User: Which surface of the PDZ domain of human PDZ domain-containing protein 8 does this 94-residue minibinder cover?

Target: TVELIKGNLQSVGLTLRLVQSTDGYAGHVIIETVAPNSPAAIADLQRGDRLIAIGGVKITSTLQVLKLIKQAGDRVLVYYERPV

Starting binder: SDELRDLTLEGIDENGNLVRTTFTVELSRRQARDFRRAVSEDDRRAIAVLAKSASTSRKGEYTVLTFKTKDGTTEFEVYFNANGRILSQVIRLL

Reply: It covers the groove between a target strand, around L14 to L18, and a target helix, T62 to K70. The binder's last strand pairs with that strand, while its second helix rests against target L63. Every structure and outcome here is computed, with no measurement behind it.

User: Do S40→N, T74→V and I91→Y make the binder stickier?

Reply: No, it is predicted to be far less sticky. Originally, binder S40 grazes target S61, T74 meets L66, and I91 nestles against L16, T62 and L63. The variant has no reliable pose, so tyrosine crowding the groove is only a guess. The start remains the baseline.

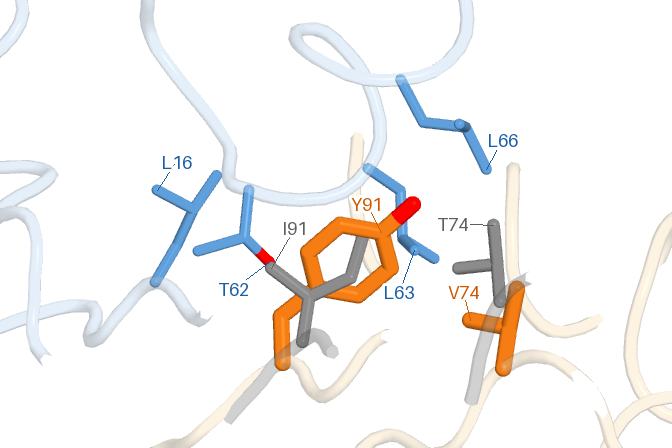
I91→Y and T74→V by L16, T62, L63 and L66, with old side chains gray, new ones orange and target residues blue. Here and below, any dashes link polar atoms that lie close in one sampled model; the text follows the consensus of the predictions, so the two can differ.

User: Should I expect A46→F, V90→Y and I91→M to leave binding intact, or change it?

Reply: Expect it to stay intact. Binder F46 reaches beyond target L63 to Q64 and K67, Y90 adds target E32, and M91 trades packing against target L16 for L66. The wider coverage brings no clear benefit, and none is kept.

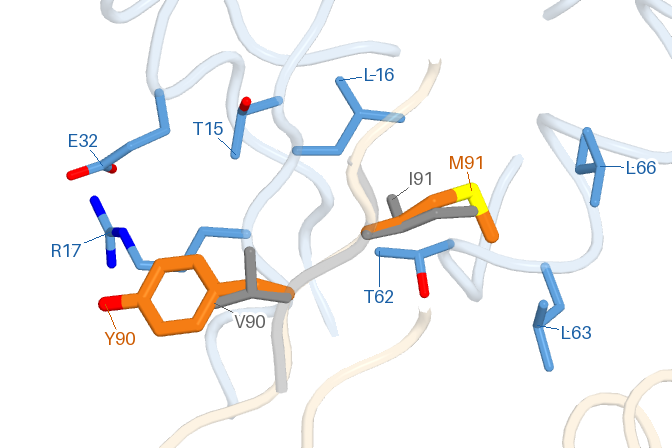
I91→M and V90→Y with target L16, R17, E32 and L66.

User: Do A38→V and I91→L favour binding or disfavour it?

Reply: They favour it in the prediction, and both enter the baseline. Binder L91 retains isoleucine's contacts, while V38, in the first helix, loses a faint touch on target Q20. Leucine may fit the groove better, but the contacts don't explain the gain.

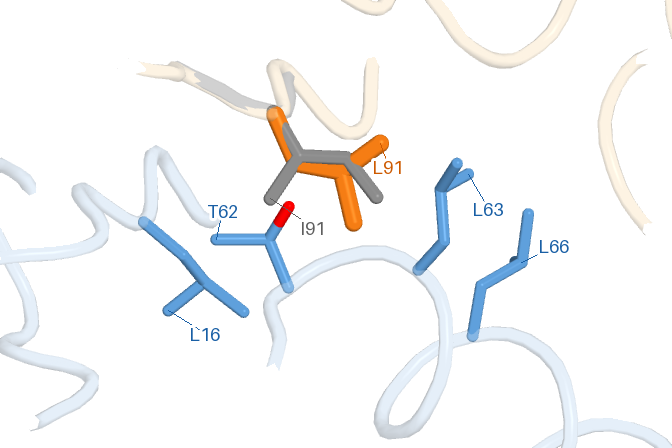
I91→L with target L16, T62, L63 and L66.

User: Does L93→G make it stickier?

Reply: Yes, far stickier by prediction, so it is kept. Binder L93 had packed against target V12 and L14. Now its neighbour L94 takes over the backbone hydrogen bonds to target G13 and L14, adds one to V12, and sits among L14, L16, V65, L66 and I69. Flexible glycine probably lets the terminal residue settle into this hydrophobic pocket.

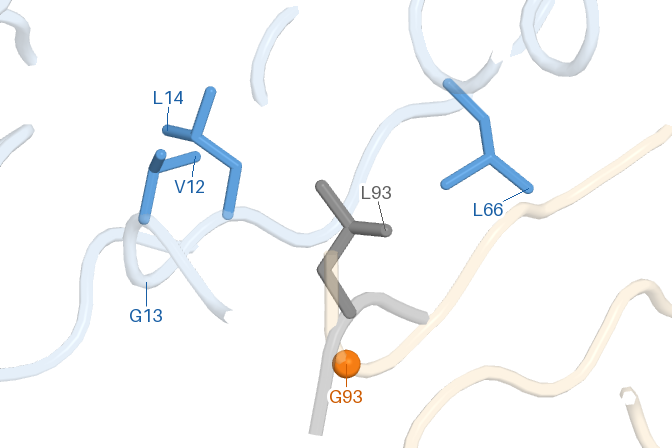
L93→G with target V12, G13, L14 and L66.

User: Would L50→W change binding?

Reply: Predicted binding stays about the same. In the binder's second helix, L50 skims target L66 and K67, whereas tryptophan rests against L66. The salt bridge from binder D71 to target K70 disappears, perhaps offsetting that. The baseline stands.

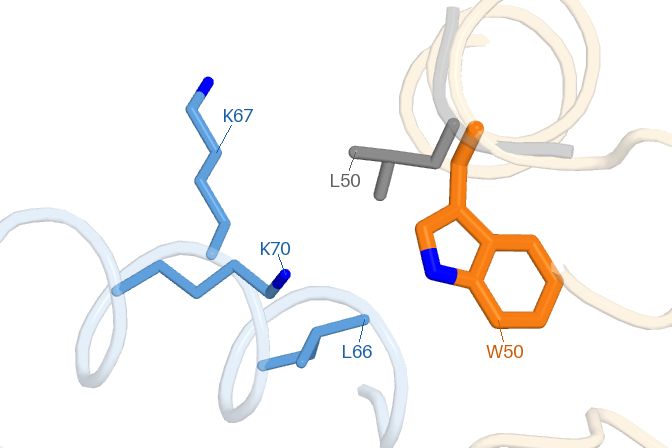
L50→W with target L66, K67 and K70.

User: Do D43→M, L50→E and L91→T favour binding?

Reply: They strongly disfavour predicted binding and are dropped. Binder M43 loses aspartate's hydrogen bond to target S61, and E50 replaces D71 as the partner of target K70. Binder T91 hydrogen-bonds to target T62 but brings a smaller, polar group into a greasy groove. Any of these could contribute.

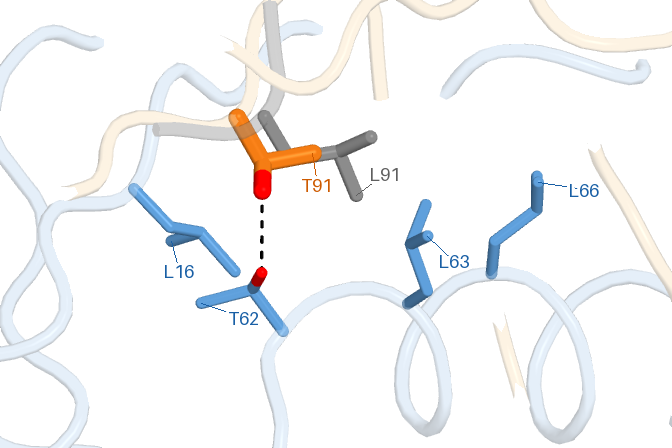
L91→T with target L16, T62, L63 and L66.

User: Is the binder stickier with D43→V, G93→R and L94→Y?

Reply: No, much less sticky as modelled, so none carries forward. Binder Y94 leaves the pocket, keeping only a backbone bond to target S11. Binder R93 takes over target L14 but sits near the like-charged K70, and V43 cannot hydrogen-bond to target S61 as aspartate does.

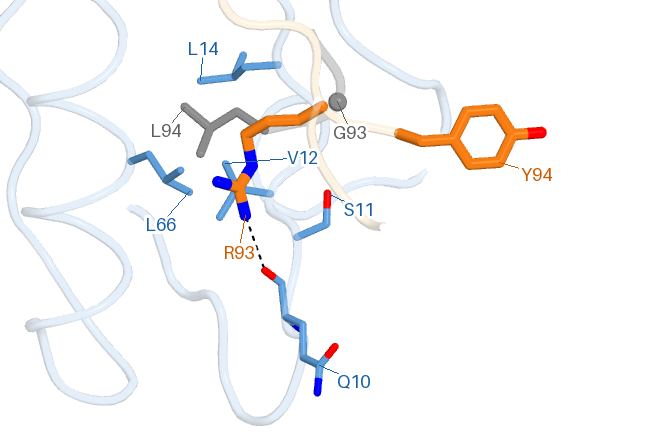
L94→Y and G93→R with target Q10, S11 and L14, the old binder laid onto the new pose.

User: Should D43→I and F76→M leave binding intact?

Reply: Expect a large change for the worse; the baseline stays. Binder M76, in the fifth strand, still meets target L63. Binder I43 lies against target L18 and S61 without the hydrogen bond. All three variants lacking D43 fare badly, suggesting that its polar group matters, though none isolates it.

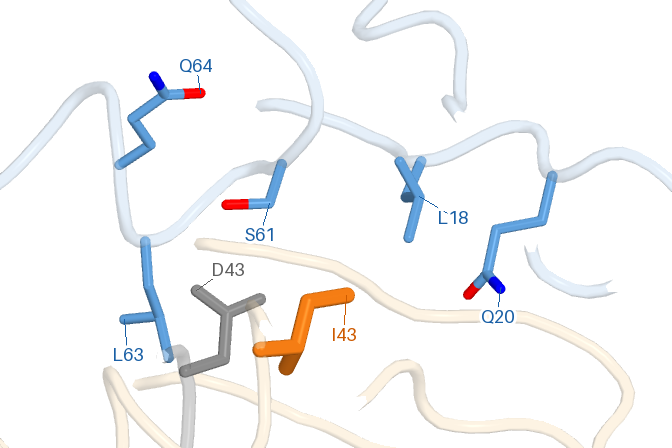
D43→I with target L18, S61 and L63.

User: Do I47→L, T73→R and L87→E favour binding or disfavour it?

Reply: They favour it, the predictions say, and all join the baseline. Binder L47 keeps the contact with target L63. Two previously unengaged binder positions now take part: R73, in a loop, hydrogen-bonds to target Q10, and E87 pairs its backbone with target Q20. Securing both ends of the groove may explain the shared gain.

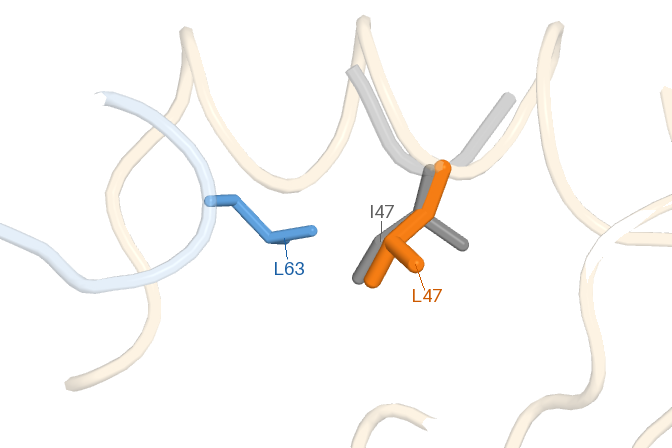
I47→L with target L63.

User: Do S88→E, Q89→W and V90→Y make it stickier?

Reply: No, far less sticky in the model, and they are discarded. Binder E88 loses serine's hydrogen bond to target R17, and W89 loses glutamine's to target Q20. Binder V38, I86 and E87 also let go of Q20, although Y90 gains target E32. Bulk may be disturbing this end of the strand pairing.

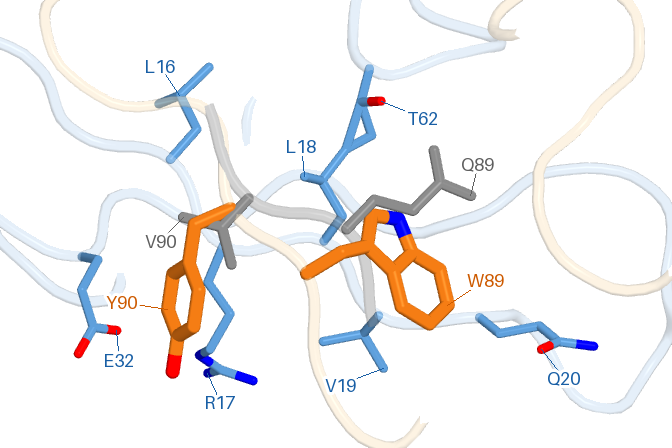
Q89→W and V90→Y with target R17, L18, Q20 and E32.

User: Should I expect V49→T and R73→K to change binding?

Reply: No, expect it intact. Binder position 49, in the second helix, has no stable target contact either way. Lysine, long and positive like arginine, still reaches target Q10, bonding to its backbone. Neither edit is adopted.

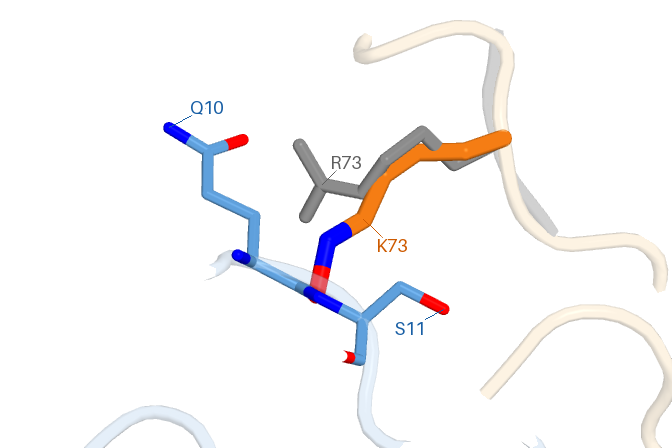
R73→K with target Q10 and S11.

User: Do V38→S, I86→S and L94→R favour binding?

Reply: They heavily disfavour computed binding, so the baseline holds. Both serines give up packing against target Q20, though binder S86 hydrogen-bonds to it. Binder R94 abandons the pocket and merely brushes target S11, plausibly because a long, charged side chain suits that hydrophobic hollow poorly.

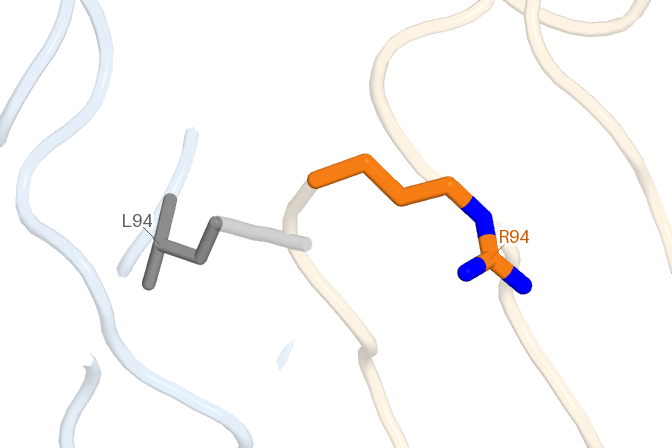
L94→R, with the old binder laid onto the new pose.

User: Would S88→D and Q89→F make it stickier?

Reply: No, it is predicted to be less sticky, and neither is kept. Binder D88 forms a salt bridge with target R17, but F89 replaces a hydrogen bond to target Q20 with packing, and binder V38 and I86 lose Q20. This again suggests that an aromatic ring fits binder position 89 poorly.

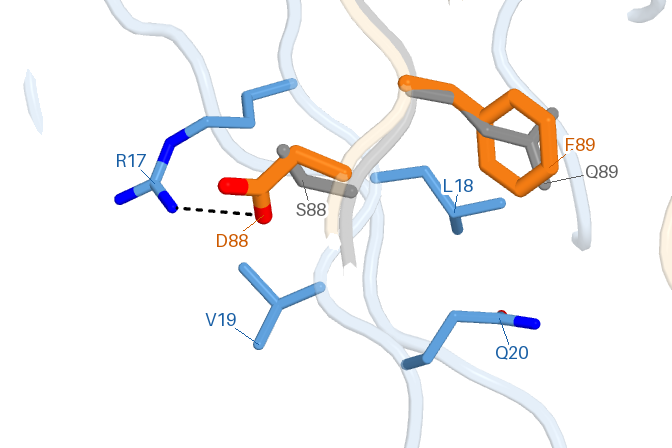
Q89→F and S88→D with target R17, L18, V19 and Q20.

User: Does L94→T leave binding intact, or change it?

Reply: It leaves predicted binding intact. Binder T94 keeps backbone bonds to target V12 and L14 and packs against L14 and L16, while losing V65, L66 and I69. Seating the terminal residue may matter more than filling the pocket. The baseline retains leucine.

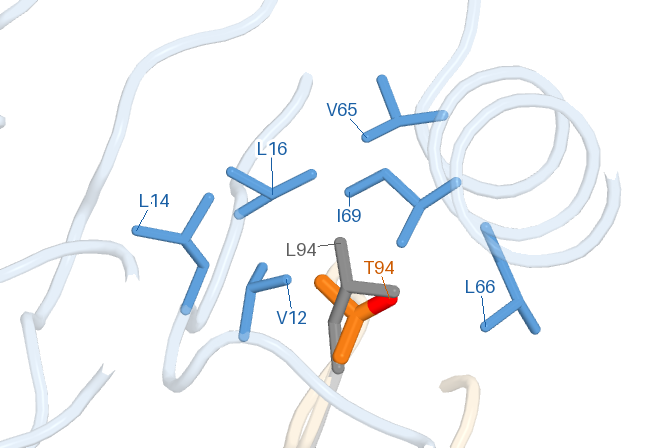
L94→T with target L14, L16, V65, L66 and I69.

User: Do S88→Y and V90→R favour binding or disfavour it?

Reply: They slightly disfavour it in the prediction and are left out. Binder R90 adds a salt bridge to target E32, but Y88 only leans on target R17, where serine hydrogen-bonds. Binder Q89 also loses its bond to target Q20, so the losses may just outweigh the gain.

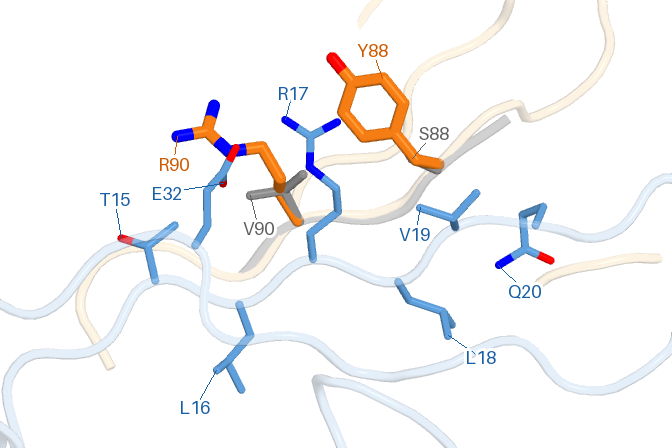
V90→R and S88→Y with target R17, Q20 and E32.

User: Does I86→L make it stickier?

Reply: No, about equally sticky as modelled. Either side chain in this binder loop rests against target Q20, consistent with their similar size and chemistry. Isoleucine stays.

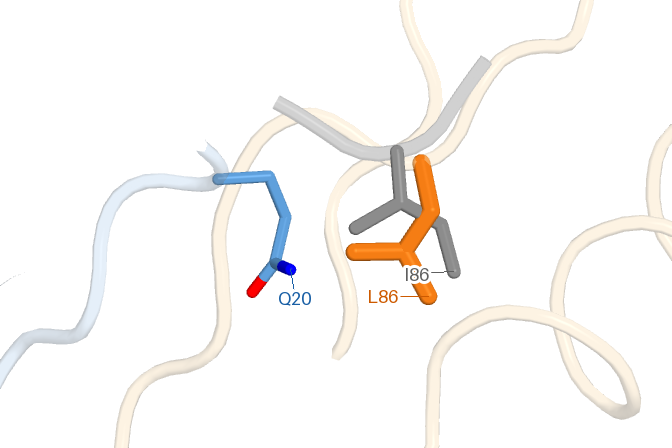
I86→L with target Q20.

User: Which design comes out best overall?

Reply: The one carrying A38→V, I47→L, T73→R, L87→E, I91→L and L93→G. It is predicted to bind far better than the start, with a confidently modelled interface.

Its sequence: SDELRDLTLEGIDENGNLVRTTFTVELSRRQARDFRRVVSEDDRRALAVLAKSASTSRKGEYTVLTFKTKDGRTEFEVYFNANGRIESQVLRGL

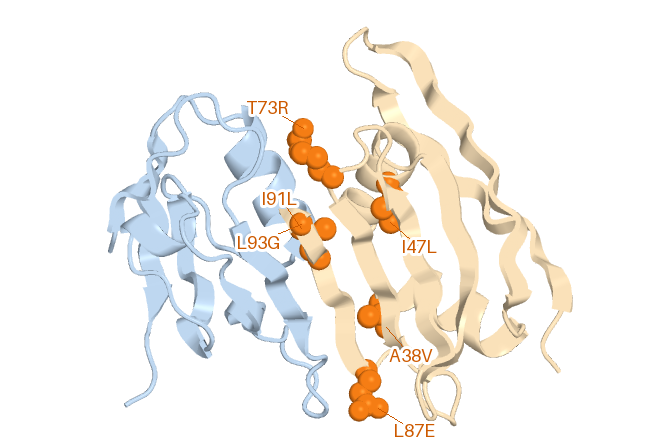
The final complex, target pale blue and binder pale orange, with side chains that differ from the start as orange spheres.

User: What does this target want from a binder?

Reply: The predictions favour a strand paired along the target from V12 to Q20, with its terminal residue seated in the pocket. Glycine at binder position 93 has the clearest support, with leucine or threonine next to it at 94.

The other preferences rest on combined edits. They point to leucine at binder position 91 against target T62 and L63, hydrophobic residues at binder 47 and 76 over L63, and another at binder 86 against target Q20. Around that core, binder D43, R73, S88 and Q89 supply hydrogen bonds to target S61, Q10, R17 and Q20 respectively, and lysine also serves at 73.

On the binder, the predictions argue against tyrosine or arginine at 94, tyrosine or threonine at 91, hydrophobic replacements for D43 and aromatic rings at 89. An added salt bridge does not rescue the variants that sacrifice those hydrogen bonds.